# Side-chain replacements in an antibody Fv against a bacterial translation initiation factor

The starting design was an antibody Fv with no reliably predicted position on its target, a translation initiation factor from a Planctomycetota bacterium. All structures and outcomes here were computed, not measured in a laboratory.

Target sequence: MPLDIPCPKCGSLRTCACLPPGPADTKPRVRQEVIKMRREKRGGGREIVILEGFHADVRLDDLARELKKRCGTGGTVKGPTIEIQGDHRDAIAAFLLERGFRSKRAGG

Starting design: VH: EVQLQQSGAELVRAGSSVKMSCKASGYAAKIYAINWVKQRPGQGLEWIGYIFSETGITKYNEKFKGKTTLTVDKSSSTAYMQLRSLTSEDSAVYFCAREEFGDGDSVRIYWGQGTTLTVSS VL: DIQMTQTTSSLSASLGDRVTISCRASQDIDDFLNWYQQKPDGTVSLLIYYADNLESGVPSRFSGSGSGTDYSLTISNLEQEDIATYFCQQMYLTTITFGGGTKLEIK

A model of the two together, with the target as the first chain:
Amino acid sequence: MPLDIPCPKCGSLRTCACLPPGPADTKPRVRQEVIKMRREKRGGGREIVILEGFHADVRLDDLARELKKRCGTGGTVKGPTIEIQGDHRDAIAAFLLERGFRSKRAGG
Amino acid sequence: EVQLQQSGAELVRAGSSVKMSCKASGYAAKIYAINWVKQRPGQGLEWIGYIFSETGITKYNEKFKGKTTLTVDKSSSTAYMQLRSLTSEDSAVYFCAREEFGDGDSVRIYWGQGTTLTVSS
Amino acid sequence: DIQMTQTTSSLSASLGDRVTISCRASQDIDDFLNWYQQKPDGTVSLLIYYADNLESGVPSRFSGSGSGTDYSLTISNLEQEDIATYFCQQMYLTTITFGGGTKLEIK
Repeated sequence: MPLDIPCPKCGSLRTCACLPPGPADTKPRVRQEVIKMRREKRGGGREIVILEGFHADVRLDDLARELKKRCGTGGTVKGPTIEIQGDHRDAIAAFLLERGFRSKRAGG
Repeated sequence: EVQLQQSGAELVRAGSSVKMSCKASGYAAKIYAINWVKQRPGQGLEWIGYIFSETGITKYNEKFKGKTTLTVDKSSSTAYMQLRSLTSEDSAVYFCAREEFGDGDSVRIYWGQGTTLTVSS
Repeated sequence: DIQMTQTTSSLSASLGDRVTISCRASQDIDDFLNWYQQKPDGTVSLLIYYADNLESGVPSRFSGSGSGTDYSLTISNLEQEDIATYFCQQMYLTTITFGGGTKLEIK
């Protein structure tokens, strides 16, 4: 298995306790991911949306650049996540679906 | 509240084409996609594809790519599905379902009433 | 594509019964599963989203459960208006698939 690929179910590296893939998981997996959108409040009443769950082969820098343009706001890539300033979850969900990602609001 | 009104039942000859509509009413402007679903008599639901109202971007079930064309007229809040080269296998009820990207954590999916298509030889 | 399987195609029960309808996905879908009700007149509506969240206006006798590949819809205290066909649907991928449906009848 390639090194440093997080477990797609739990996100853990090398310490995953999830069940091994069953016979159904021997089929080629579709390269789509469900992306979790988590809102956090920051100081001064600012909000960010954190996007989690991207497969390791997704070019996050390119995706983040496009997403910042669509939302007209700032943001950054932090490790396996994208952070977007402001609560733009509606626009983010639509943008992600256009790019082949389903999304779910997760906490916030 | 969102309401979807689909066009009336169609009786058409095999080999021809048909275009049906799905019009939304009673809503503020929202980002949404219109999904289309086929149901043959006595059978289950089969997804055809979706179209985004704002961008016109589509995604099709591969089974339907050569059969269907999805379009949208944003000014009238109306989505259209065209089926071509009709056969008896196309006789079915066709639903539109509006998937909204709205506030909160809930999923918002609204179904139209369905359009019955009967294809005659 | 992800196949959604509802092995029971029809089911008969009495008023007041507890009924459970099962749905299995061909891969882990991480609770990204909806349940729909189709009434005999053909109308379709959302019941449950994200495996266990009840849609607004749906009676509390409906509940969803499960995780991974195995999901269930439970109807407690079955009522006449619950005569319908129930479909599961995955929303894990952008390509949508439905289970084959389970027709519920009152005996």

Binder residues are marked HC (heavy chain) or LC (light chain), and unmarked residues belong to the target. Numbering runs sequentially along each chain, not by an antibody scheme. Each variant was made from and compared with the working design, the best one so far.

## 1. HC F52Y / LC Y50T / LC I96L

These replacements changed CDR-H2, CDR-L2 and CDR-L3, where the original contacts were unknown. As a result, predicted affinity decreased. The variant also lacked a dependable pose, and no single replacement could be blamed.

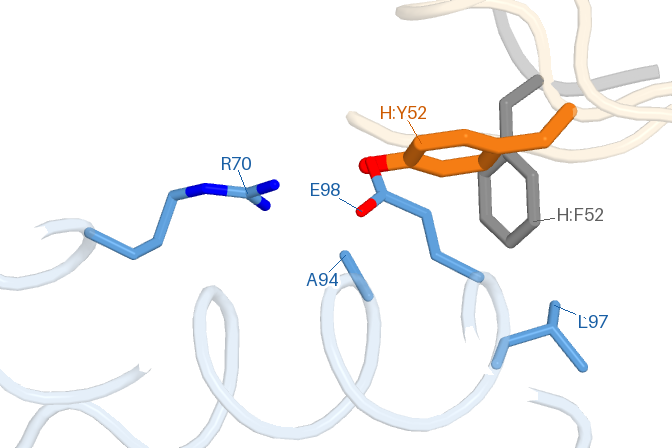
HC F52Y is shown with target R70, A94, L97 and E98, with the old side chain gray, the new one orange and the target residues blue. Only one of the repeated predictions is pictured each time, with dashes for its possible hydrogen bonds; the description keeps to bonds found in a majority of the models.

## 2. HC F52K

A flexible, positive lysine replaced the aromatic ring in CDR-H2. The modelled effect on binding, judged against the working design, was a reduction. There were no reliable contacts to explain it.

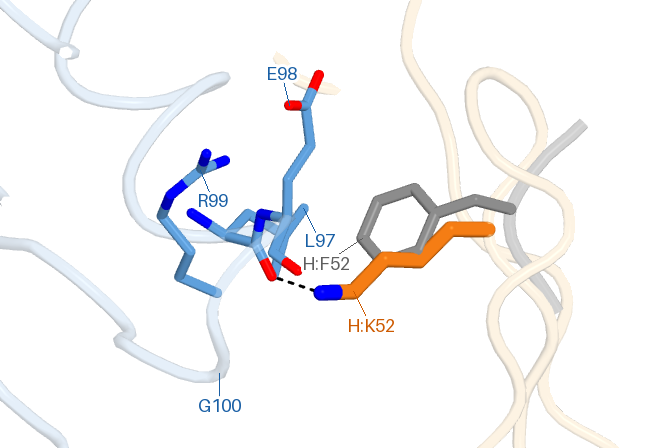
HC F52K is shown with target L97, E98, R99 and G100, with the old binder laid onto the new pose.

## 3. HC A33D / HC E99Q

This pair added a negative charge to CDR-H1 and removed one from CDR-H3. It was predicted to leave the Fv binding less tightly. The pose stayed uncertain, as did the cause.

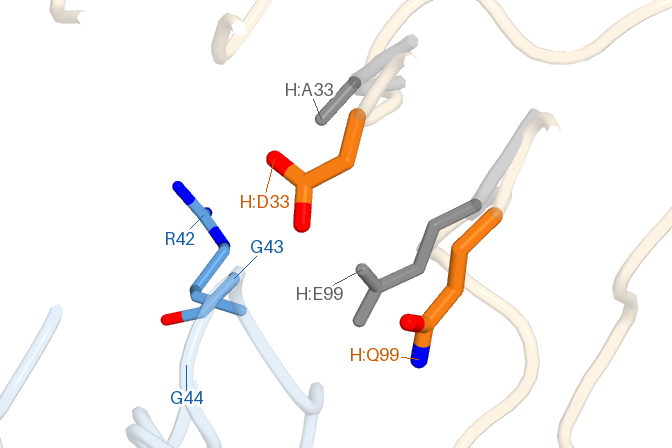
HC A33D / HC E99Q is shown with target R42, G43 and G44, with the old binder laid onto the new pose.

## 4. LC F32E / LC M91Y

An acid replaced a ring in CDR-L1, and tyrosine replaced methionine in CDR-L3. Computed affinity was lower than that of the working design. Again, no interface could be assigned.

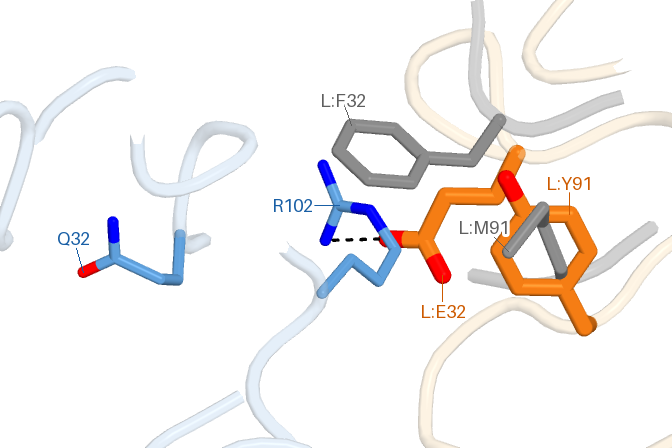
LC F32E / LC M91Y is shown with target Q32 and R102, with the old binder superimposed on the new pose.

## 5. HC I57Q

A polar amide replaced a branched hydrophobic side chain in CDR-H2. Next to the working design, this variant was expected to bind worse. Its placement was too uncertain to suggest why.

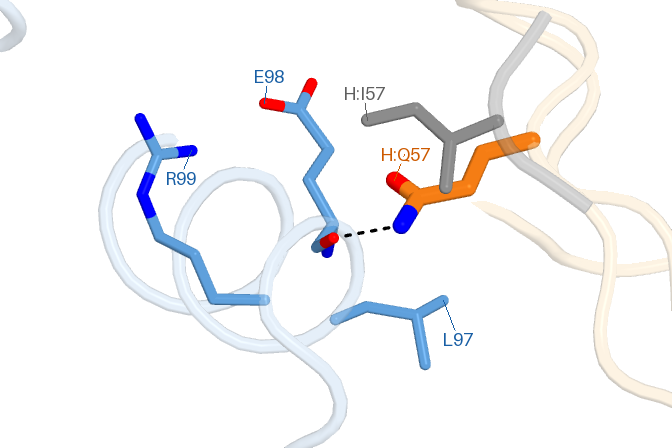
HC I57Q is shown with target L97, E98 and R99.

## 6. HC F52Y

This replacement from variant 1, now made alone, added a hydroxyl to the ring. Predicted affinity fell as a result. The hydroxyl thus appeared unfavorable by itself, though no settled pose showed how.

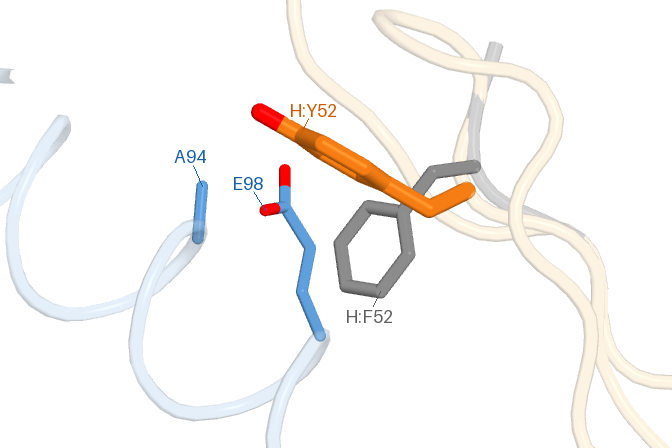
HC F52Y is shown with target A94 and E98, with the old binder laid onto the new pose.

## 7. HC G104K / LC L93I

Lysine replaced a CDR-H3 glycine, and a CDR-L3 leucine became its isomer. The computed effect was a reduction in binding, with no trustworthy contacts to interpret. The starting sequence remained the working design.

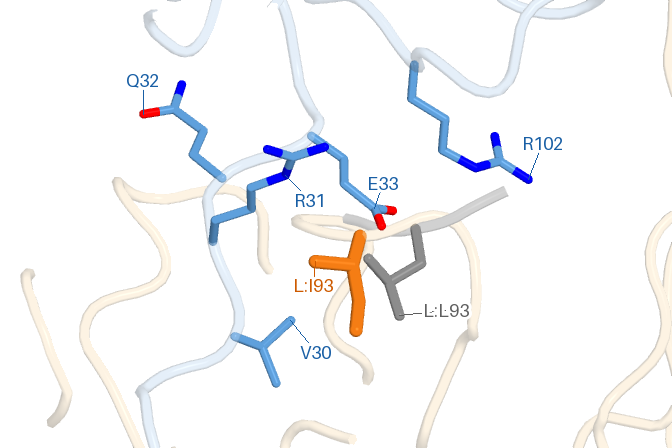
LC L93I is shown with target V30, R31, Q32, E33 and R102.

## 8. LC T94L

Leucine replaced a small, polar CDR-L3 threonine whose contacts were unknown. The change was predicted to leave the Fv binding more tightly, and it was carried forward.

A defined pose emerged, with LC L94 resting against the target loop residues Q32, G100 and R102. The larger nonpolar side chain probably helped seat the Fv by bridging two stretches of the target.

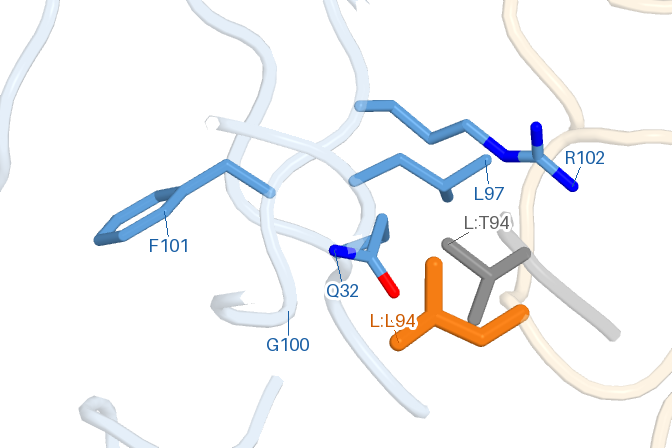
LC T94L is shown with target Q32, L97, G100, F101 and R102.

## 9. HC Y50R / HC E99F

HC Y50 in CDR-H2 lay against L97 on a target helix, while HC E99 in CDR-H3 had no consistent contact. With arginine and phenylalanine in their places, predicted affinity was far lower.

The defined pose was lost. Making the Fv more positive near a site containing R102 may have contributed, as may the added bulk, but the two replacements were not tested separately.

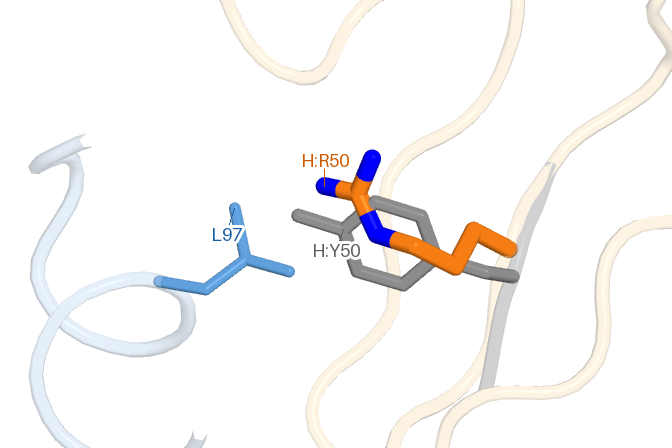
HC Y50R is shown with target L97, with the variant laid onto the earlier design's pose.

## 10. HC F101I / LC M91L / LC L93G

HC F101 in CDR-H3 covered the helical residues D90, A93, A94 and L97. In CDR-L3, the backbones of LC M91 and LC L93 hydrogen-bonded to R102, and LC L93 also touched V30. Next to the working design, the triple variant bound better in the model, and all three replacements were kept.

The pose shifted. HC I101 covered a smaller patch, A93 and A94, while LC L91 kept its hydrogen bond and also leaned against R102. LC G93 only grazed V30, which now met the framework residue LC I2, and LC L94 left Q32 and R102. Smaller side chains may have let the Fv settle differently, but no one replacement could be credited.

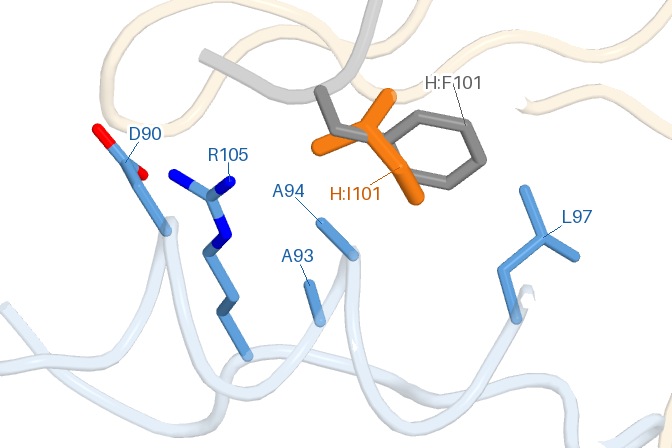
HC F101I is shown with target D90, A93, A94, L97 and R105.

## 11. HC F52W

HC F52, which rested on L97, was enlarged to tryptophan. As a result, predicted affinity dropped sharply.

The Fv no longer had a reliable pose. Tyrosine and lysine had also fared worse in the starting design, suggesting that this position suited a nonpolar ring no larger than phenylalanine.

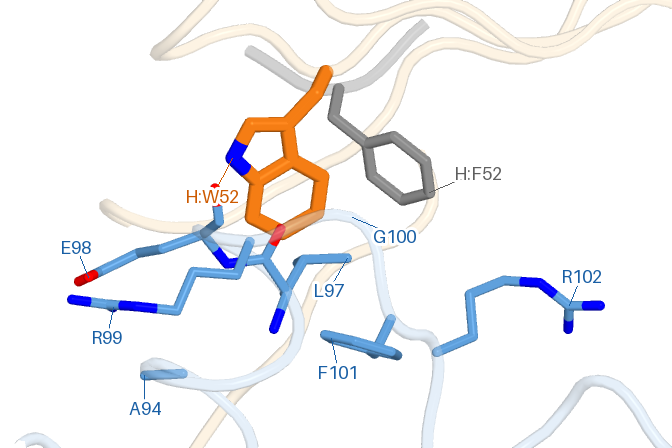
HC F52W is shown with target A94 and L97 through R102, with the variant laid onto the earlier design's pose.

## 12. HC Y50D

HC Y50, which by now had no persistent target contact, became aspartate. The predicted effect on binding was an improvement, and the variant became the working design.

HC D50 formed a salt bridge with R102, which also gained a hydrogen bond from HC N35 but lost its contacts with LC L91. HC T55 hydrogen-bonded to the E98 backbone, and HC I57 met R99. Pairing the arginine's positive charge with a carboxylate was the likely benefit.

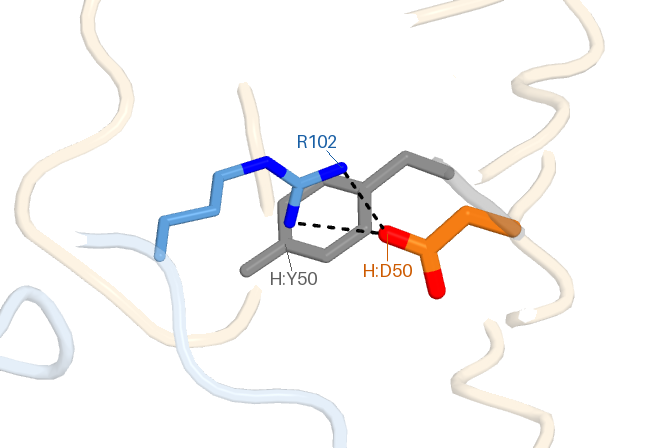
HC Y50D is shown with target R102.

## 13. LC F32I / LC E55A

LC F32 in CDR-L1 touched Q32, V34, K36 and K104, whereas LC E55 in CDR-L2 made no lasting contact. The two replacements were expected to leave the Fv binding more tightly, and both were retained.

LC I32 kept all of those contacts except K36. LC D30 gained a salt bridge with K104, and the HC G104 backbone hydrogen-bonded to D90. The smaller hydrophobic side chain may have made room for the new charge pair, although an indirect contribution from LC E55A could not be excluded.

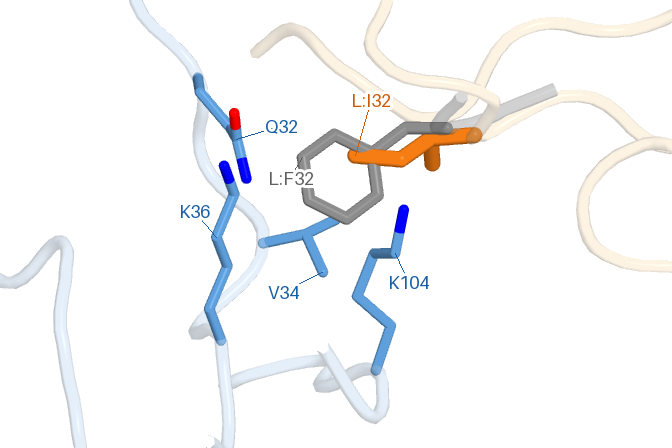
LC F32I is shown with target Q32, V34, K36 and K104.

## 14. HC I57S

HC I57, which lay against R99, was reduced to a small, polar serine. Computed affinity was higher than that of the working design, and the replacement was kept.

The serine had no regular partner. Hydrogen bonds from HC T55, HC K59 and HC G104 were lost, and HC E54 came close to the likewise negative E98. These contacts did not explain the gain.

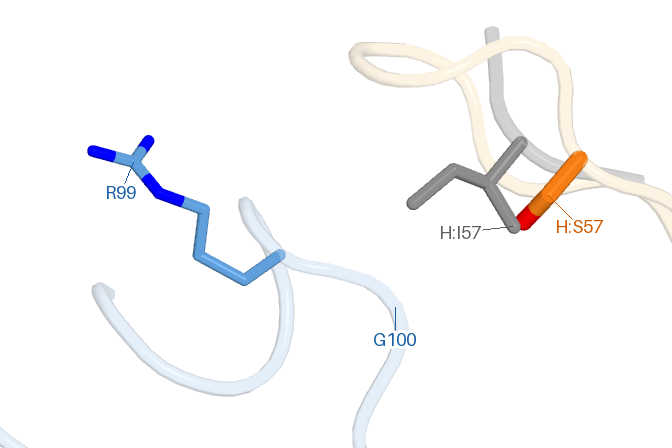
HC I57S is shown with target R99 and G100.

## 15. HC D50Y

HC D50, the salt-bridge partner of R102, reverted to tyrosine. Next to the working design, this variant was predicted to bind far worse, and it was not kept.

The tyrosine touched L97 and R102 and hydrogen-bonded to the L97 backbone. HC T55 lost contact with R99, while the close approaches between like charges at HC E54 and HC K59 disappeared. Neither that relief nor the new contacts seemed to compensate for the missing salt bridge.

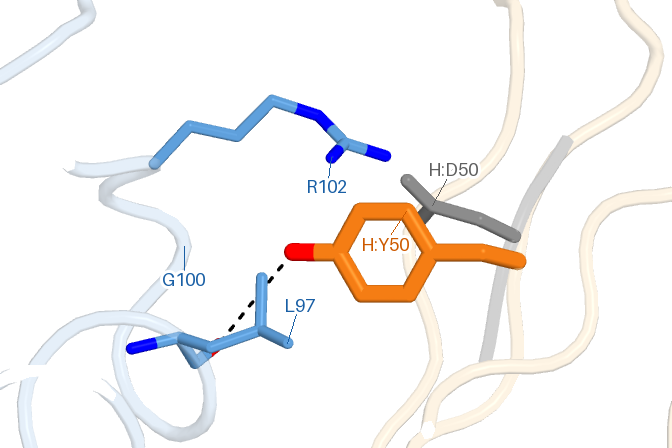
HC D50Y is shown with target L97, G100 and R102, with the old binder laid onto the new pose.

## The resulting design and the target's preferences

Variant 14 was the best overall, with a confidently modelled interface and far better predicted binding than the start. It carried HC Y50D/I57S/F101I and LC F32I/E55A/M91L/L93G/T94L.

Final design: VH: EVQLQQSGAELVRAGSSVKMSCKASGYAAKIYAINWVKQRPGQGLEWIGDIFSETGSTKYNEKFKGKTTLTVDKSSSTAYMQLRSLTSEDSAVYFCAREEIGDGDSVRIYWGQGTTLTVSS VL: DIQMTQTTSSLSASLGDRVTISCRASQDIDDILNWYQQKPDGTVSLLIYYADNLASGVPSRFSGSGSGTDYSLTISNLEQEDIATYFCQQLYGLTITFGGGTKLEIK

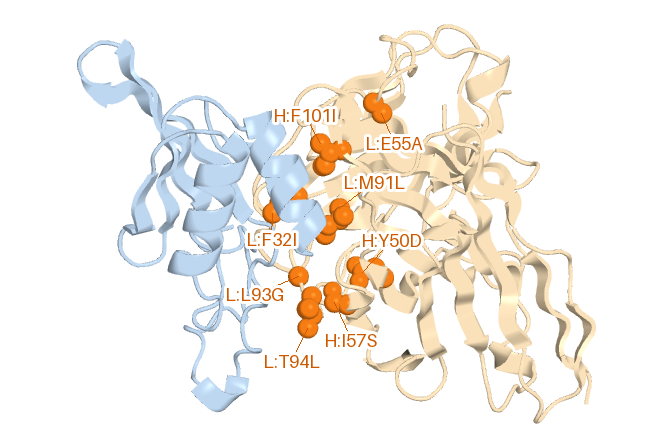
The whole final complex is shown with the target pale blue, the binder pale orange and side chains that differ from the start as orange spheres.

The predictions most clearly favored an acid facing R102. HC D50 and HC E99 both formed salt bridges with it, supported by a hydrogen bond from HC N35. Acids also met the target's basic strand residues, with LC D30 pairing with K36 and K104 and HC D105 with R105, though neither acid was varied.

Elsewhere, the predictions favored moderately sized nonpolar side chains: HC F52 and HC I101 against the helix at L97, LC I32 against V34 and K104, and LC L94, which ended beside E33. LC Y50 and LC Y92 added packing and hydrogen bonds to the target backbone. The evidence for the two isoleucines came only from combined replacements.

The choices to avoid, by these predictions, were tyrosine in place of HC D50 and tryptophan, tyrosine or lysine in place of HC F52.